# Fitting a nanobody to a HicB-like antitoxin

An exposed strand offers backbone hydrogen bonds, a neighboring helix offers greasy side chains, and charged groups lie around both. A binder has to cover this mixed surface while compensating every polar group it cuts off from water. The site belongs to a HicB-like antitoxin domain-containing protein from the Terrabacteria group.

Target sequence: MKNKYWVVYINEDDSDWVNVTFPDIPGLKSCGVGIDDARKMVKEALEYAISLDFNNCKSIKMSDKSKIIEEYPNGLIEVMEAGV

Starting nanobody: QVQLVESGGGLVQAGDSLRLSCAASGRTPRIFAYAWFRQAPGKEREFVAAIDTSDGSTYYADSVRGRFTISKDNAKNTVNLRMNSLKSEDTAIYYCAAGRSFYEMGIYKESLYNYWGQGTQVTVSS

Predicted structure:
Amino acid sequence: MKNKYWVVYINEDDSDWVNVTFPDIPGLKSCGVGIDDARKMVKEALEYAISLDFNNCKSIKMSDKSKIIEEYPNGLIEVMEAGV
Amino acid sequence: QVQLVESGGGLVQAGDSLRLSCAASGRTPRIFAYAWFRQAPGKEREFVAAIDTSDGSTYYADSVRGRFTISKDNAKNTVNLRMNSLKSEDTAIYYCAAGRSFYEMGIYKESLYNYWGQGTQVTVSS
Repeated sequence: MKNKYWVVYINEDDSDWVNVTFPDIPGLKSCGVGIDDARKMVKEALEYAISLDFNNCKSIKMSDKSKIIEEYPNGLIEVMEAGV
Repeated sequence: QVQLVESGGGLVQAGDSLRLSCAASGRTPRIFAYAWFRQAPGKEREFVAAIDTSDGSTYYADSVRGRFTISKDNAKNTVNLRMNSLKSEDTAIYYCAAGRSFYEMGIYKESLYNYWGQGTQVTVSS
């Protein structure tokens, strides 16, 4: 029951803040202090969204990576597996 | 770590207005949502109001819609709850909360919020 989701990490230039966006889950946002904290926050945020909106999250089709690179040219792009 | 401190609680008469403030301090990552929850004696804690910091959208429990207003003062880094037309059933401990994640379907749920204040007592007498 686990699915895969695109995750994009974007550093604030003058800080250790990492903003997180989920290209295929509209309205889900997160952040961390550094990349390790941000990855923990990503896992928690995905599991939270899945627990609230299971049928929608389960049926998400991952966007083409080329579209994500075009929209977020300076982001670190990862695939995160999450599920109940 | 983020510290949230509520103030402005007290004893008022039914029909009165009251303003609660929540001061946020400490080194923080981006906060995407602030909320107020309340807990009346003998009841579970319940959602009151929330504000999305990215676009300023506000959310209210049906029991307070039209009477309460949540707002954020970015200069003072405070979140305020203006409470008008208070009723005896508004008597509760009011808690400020803040979340490092946002999902609109979850804004009314305690589990969205990572940081919590100690609470401030509001008592509305008839």

All structures and outcomes here are computed predictions, not measurements. Numbering runs sequentially along each chain, and residues belong to the nanobody unless marked as the target's. Each candidate is built on the best design so far.

## R27F, R100K, S101Y, F102M

With these mutations introduced, predicted affinity holds about steady. In CDR3, Y101 trades a hydrogen bond to target S30 for packing on the target helix at E44, A45 and Y48, while K100 shifts a salt bridge from target D37 to E44. In CDR1, F27 loses the bridge to target D16. Gains and losses may cancel, and the starting design stays.

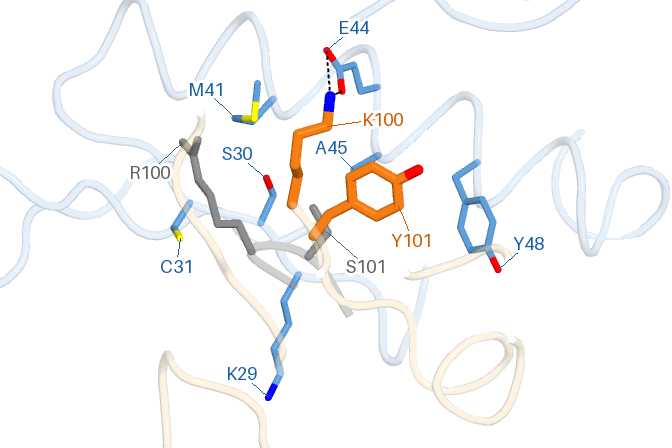
R100K and S101Y near target S30, E44 and Y48, with old side chains gray, new ones orange and target residues blue. Each close-up shows one of several predicted models, with close polar atoms joined by dashes; the text follows the consensus of the predictions, so the two can differ.

## T28Y, D52Y, R100D, M105H

The computed binding call for this candidate is weaker than for the starting design. It has no reliable pose, so its contacts are unknown. R100 had paired with target D37, and an aspartate there could turn attraction into repulsion.

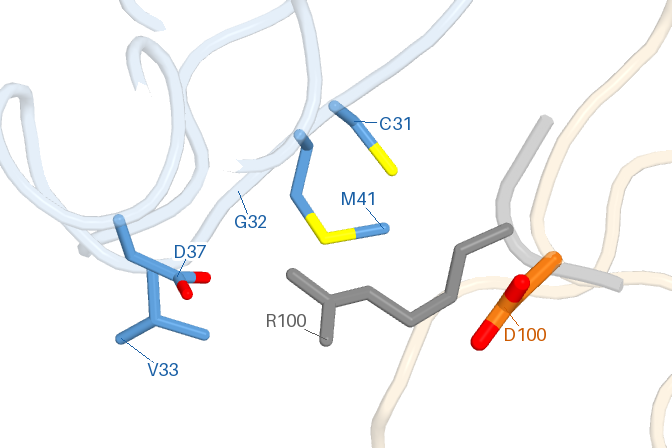
R100D beside target C31, D37 and M41.

## F32M, S54Y, F102L, M105K

I'd call this set a predicted winner by a wide margin, and it carries forward. K105 adds a salt bridge to target D53, which methionine could only rest against. In CDR2, Y54 leaves target K29 for target N19, while D55 pairs with that lysine. M32 and L102 preserve their predecessors' contacts. Better charge pairing plausibly helps, though no mutation is isolated.

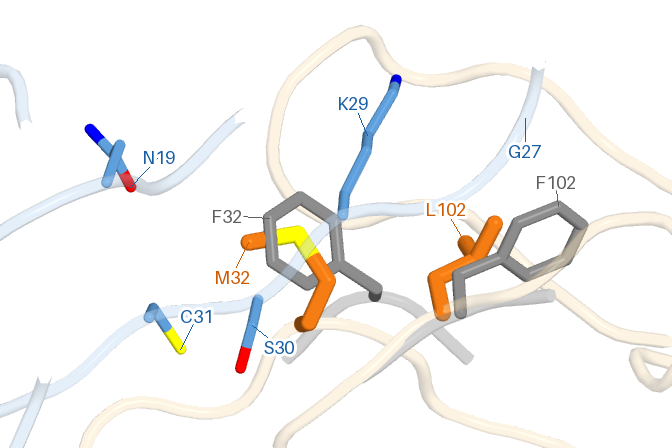
F32M and F102L around target K29, S30 and C31.

## P29R, K109R

Predicted binding strength for the P29R, K109R variant seems higher than for the best design so far, and both are kept. Where proline made no lasting contact, R29 bridges to target D16, forms a backbone hydrogen bond with target W17 and lies against target V33. R109 touches target L52 as lysine did, so position 29 looks the likelier contributor.

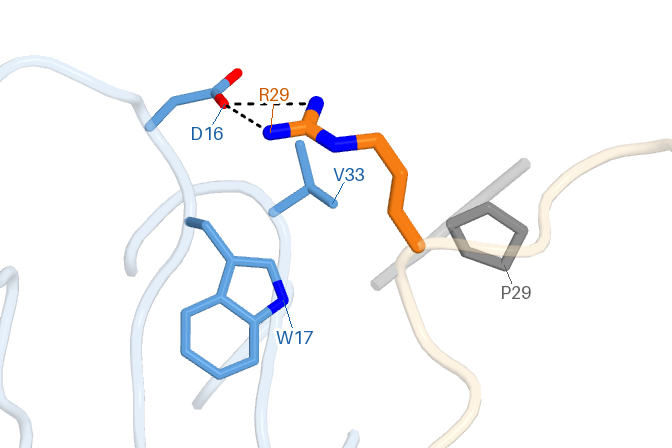
P29R with target D16, W17 and V33.

## D52Q, Y54N, S101N, L112T

Relative to the best design so far, these mutations are predicted to strongly disfavor complex formation. Neutral Q52 loses its salt bridge to target K29, and the bridge from D55 goes too. N54 gives up tyrosine's contacts with target E12, W17 and N19. New hydrogen bonds from N101 and T112 apparently cannot compensate.

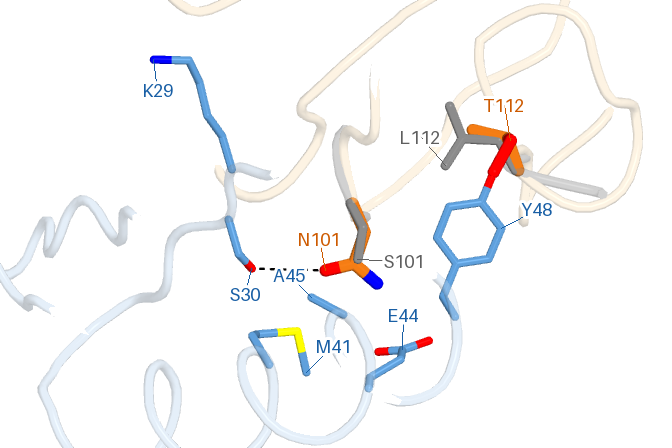
S101N and L112T near target S30, A45 and Y48.

## M32L, G106W, R109A, L112M

With these four introduced, modelled affinity falls. L32 keeps methionine's contacts and W106 reaches target L52 and D53, but A109 and M112 let go of the helix. Y103 also loses its packing against target Y48 and L52, suggesting that the added bulk fails to replace a broadly spread grip.

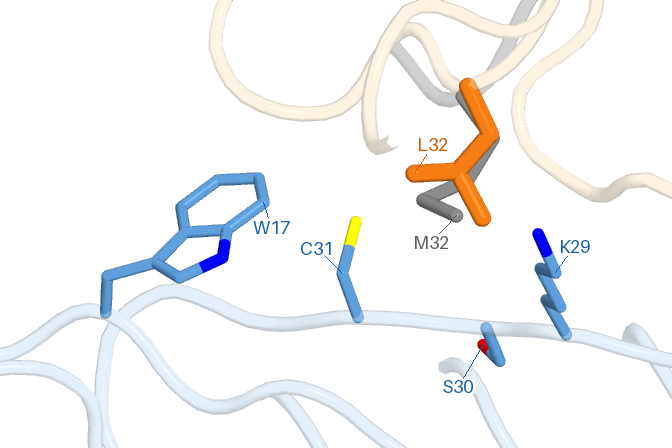
M32L beside target K29, S30 and C31.

## R30N, Y54N, R100K, S101A

Here the computed call is much weaker binding than the best design so far. N30 reduces a salt bridge with target D37 to a hydrogen bond, N54 only grazes target N19, and R29 loses its backbone bond with target W17. K100 and A101 retain their partners, so the cost may lie around the strands.

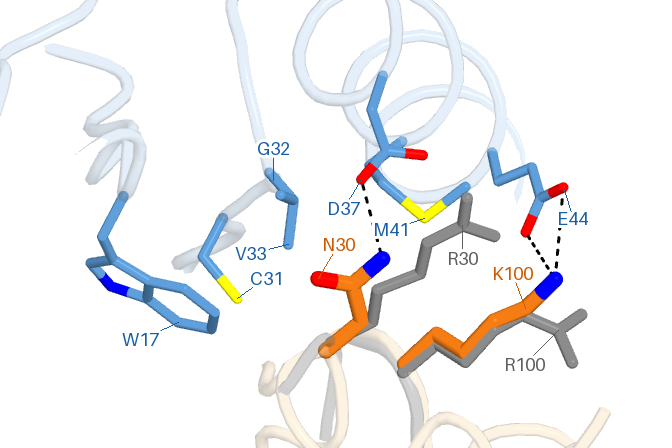
R30N and R100K with target D37, M41 and E44.

## S101R, S111I

I'd call S101R with S111I a heavy loser for predicted binding. R101 rests on target Y48 instead of target A45, and I111 cannot make serine's hydrogen bond to that tyrosine. A long, charged side chain may suit this largely nonpolar patch poorly, but the two effects cannot be separated.

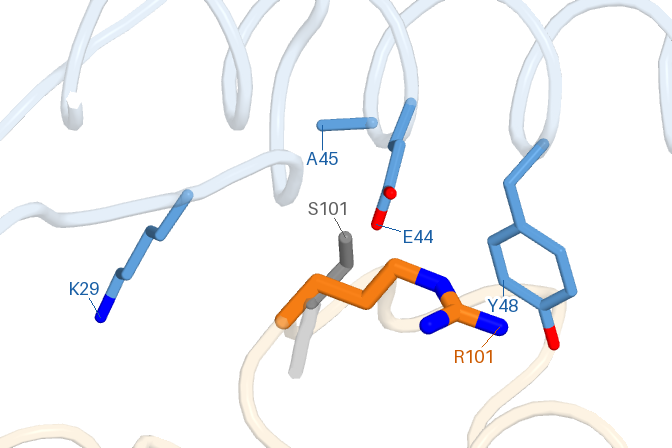
S101R near target E44, A45 and Y48.

## D55E, L102I, Y103F, S111G

Computed binding strength for this variant seems far lower than for the best design so far. F103 lacks the hydroxyl that bonded to target D53 and loses contact with target G27 and Y48. G111 drops a hydrogen bond to target Y48 as well. E55 and I102 still hold target K29, although D52 no longer bridges to it.

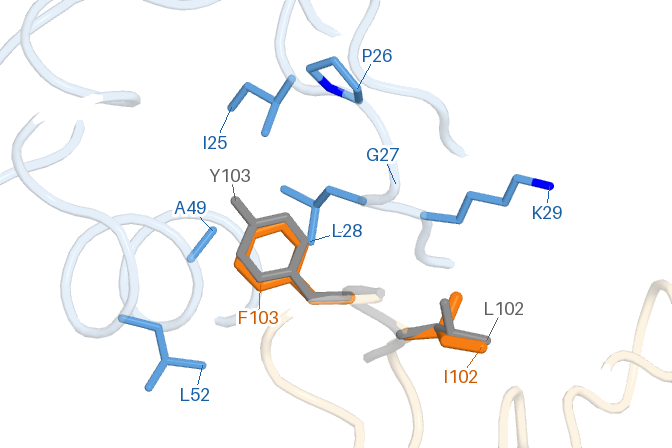
Y103F and L102I among target L28, K29, A49 and L52.

## R30S, S101L, L102F, E104I

Relative to the best design so far, this set seems to favor the modelled complex, and all four carry forward. L101 spans target A45 and Y48, while F102 lies against target G27 and K29. Positions 102 and 104 keep their backbone hydrogen bonds, and R27 takes over the bridge to target D37 from position 30. Extra nonpolar packing probably contributes, even as Y103 loses its hydrogen bond to target D53.

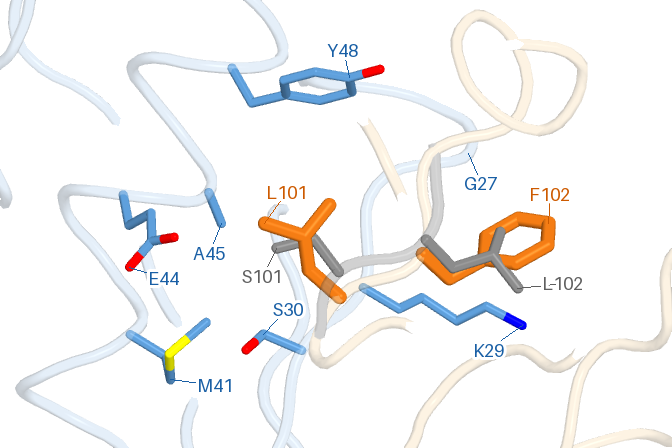
S101L and L102F with target G27, K29, A45 and Y48.

## L101S, I104T, I107V, S111E

With these mutations introduced, predicted affinity falls sharply. S101 hydrogen-bonds to target S30 but surrenders leucine's packing on the helix, and E111 loses the hydrogen bond to target Y48. T104 keeps the existing contacts and position 107 stays off the interface, which points toward positions 101 and 111.

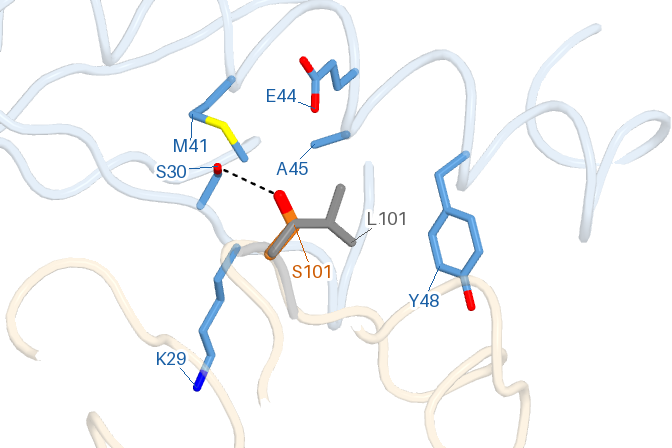
L101S beside target S30, A45 and Y48.

## R27T, Y54K, F102I, Y103K

The binding prediction comes out far weaker than for the best design so far, with no dependable pose. Y103 had nestled among target G27, L28, Y48, A49 and L52. Burying a lysine there would likely be costly, though the other mutations also replace contacting residues.

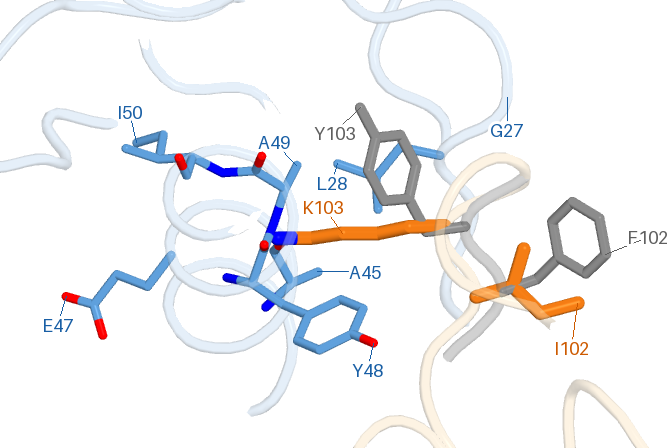
Y103K and F102I, laid onto the earlier design's pose, near target G27, L28, Y48 and A49.

## S30A, Y54S

I'd call S30A with Y54S neutral for predicted binding, and neither is kept. Position 30 only brushes the target either way. S54 exchanges contacts with target E12 and W17 for a hydrogen bond to target K29. Tyrosine therefore looks replaceable, and its loss alone probably does not explain the Y54N candidates.

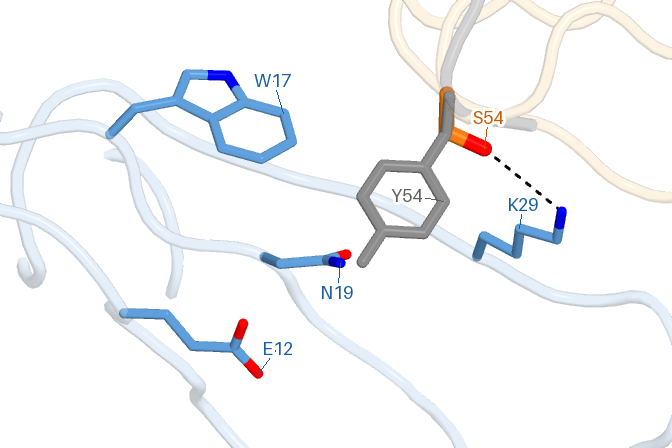
Y54S with target E12, W17, N19 and K29.

## S30Y, L101D

Expected binding strength for the S30Y, L101D variant seems much lower than for the best design so far. D101 leaves target Y48 and puts a negative charge near target E44, a likely repulsion. Y30 settles on target W17 and V33, but R29 loses its backbone bond to the former and its packing on the latter.

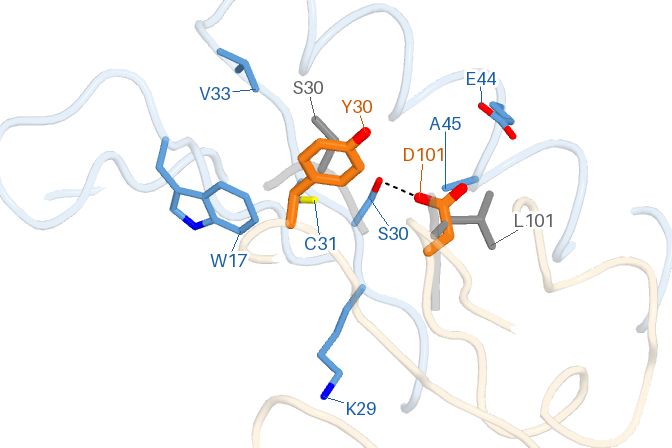
L101D and S30Y near target W17, V33, E44 and A45.

## M32F, Y103F, R109N, L112Y

Relative to the best design so far, this candidate is predicted to strongly disfavor binding. The replaced residues had covered the target strand and helix, and no trustworthy pose shows what happens to those contacts. Y103F again accompanies a large loss, which is suggestive without isolating it.

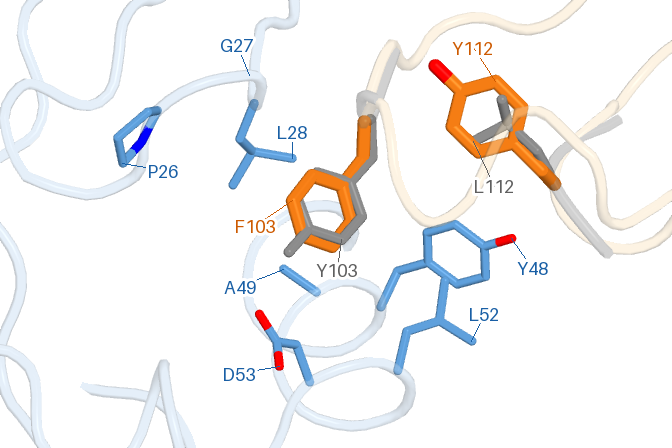
Y103F and L112Y with target L28, Y48, L52 and D53.

## F102D, R109Y

With F102D and R109Y introduced, computed affinity drops steeply. D102 keeps the backbone bond to target K29 and even adds a salt bridge, but loses contact with target G27. Y109 still touches target L52, while R29 and Y54 each lose a contact with target W17. Perhaps the new ion pair cannot repay the cost of stripping water from aspartate.

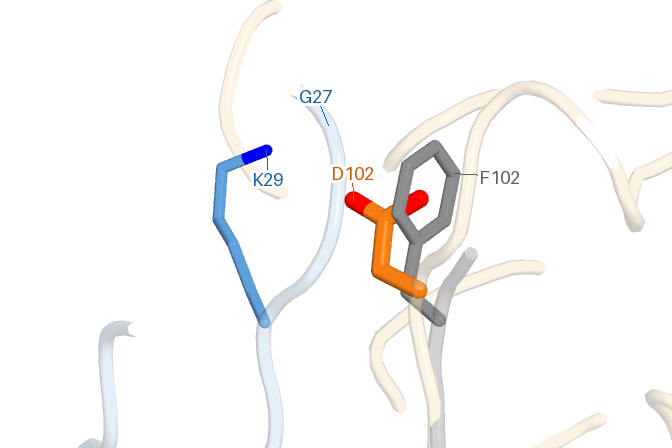
F102D beside target G27 and K29.

## D55T, R109K

For D55T with R109K, the computed binding call is essentially unchanged, so the best design so far stays. K109 meets target L52 as arginine did. T55 gives up a salt bridge to target K29, possibly at little cost because D52 still supplies one.

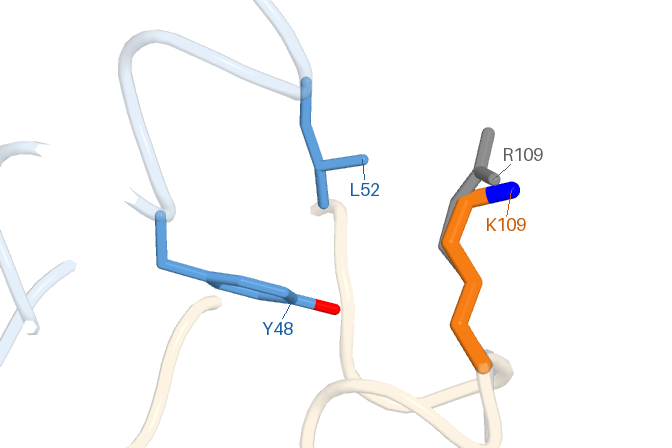
R109K near target Y48 and L52.

## S30E, D52N, L101G, I104K

I'd call this combination a predicted loser by a wide margin. G101 has no side chain to cover target A45 and Y48, N52 releases target K29, and K104 keeps only its backbone bond to target G27. R27 and R29 also lose their salt bridges, so packing and charge pairing erode together.

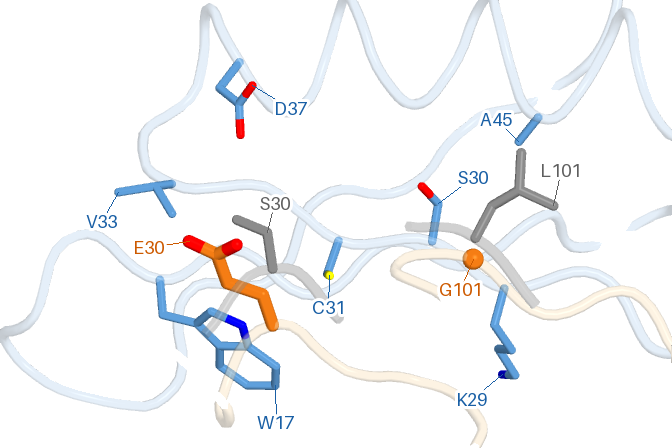
L101G and S30E with target W17, K29, V33 and A45.

## R29F, D52E, Y54R, G106D

Modelled binding strength for this variant seems far below the best design so far. F29 lies against target W17 and V33 but forfeits arginine's salt bridge and backbone bond. E52 hardly contacts target K29 despite retaining its charge, hinting that length matters. D106 gains helix contacts while K105, R109 and S111 lose packing there or nearby.

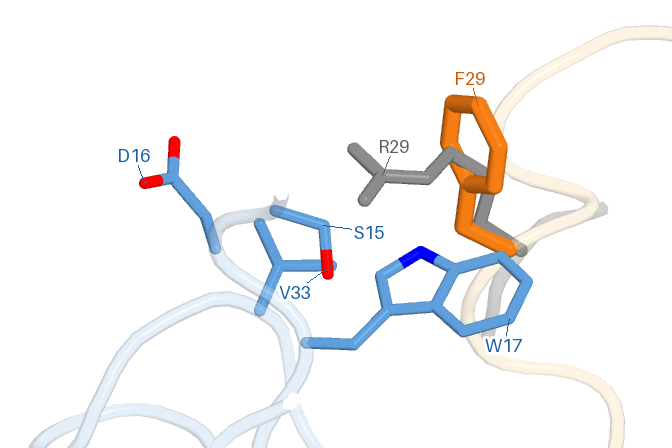
R29F beside target D16, W17 and V33.

## The final design

The overall best is the candidate that adds R30S, S101L, L102F and E104I. It differs from the start by P29R, R30S, F32M, S54Y, S101L, E104I, M105K and K109R, with position 102 back at phenylalanine. It is predicted to bind far better than the start, through a confidently modelled interface.

Final sequence: QVQLVESGGGLVQAGDSLRLSCAASGRTRSIMAYAWFRQAPGKEREFVAAIDTYDGSTYYADSVRGRFTISKDNAKNTVNLRMNSLKSEDTAIYYCAAGRLFYIKGIYRESLYNYWGQGTQVTVSS

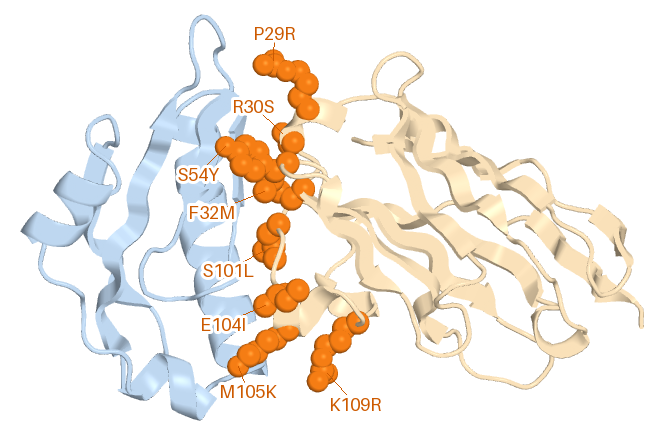
The final complex, with the target pale blue, the nanobody pale orange and side chains that differ from the start as orange spheres.

## What this target wants from a binder

Because the mutations come in groups, preferences at single positions are inferences. The predictions favor a largely nonpolar CDR3 center: leucine at 101 against target A45 and Y48, a hydrophobic residue at 102, and tyrosine at 103 between the target's loop and helix. Backbone hydrogen bonds from 102 and 104 fasten this stretch to target K29 and G27. Nearby, S111 and L112 hold target Y48, arginine or lysine at 109 covers target L52, and M32 lies along the strand.

Around that center, they favor complementary charges: R29 for target D16, D52 for target K29, R100 for target D37 and K105 for target D53. Position 54 appears to tolerate serine, and 55 threonine.

The predictions disfavor candidates that put charge at 101 to 103, shrink L101, replace Y103 or S111, or break the salt bridge from D52. A new polar contact seldom appears to make up for lost packing in the middle of this site.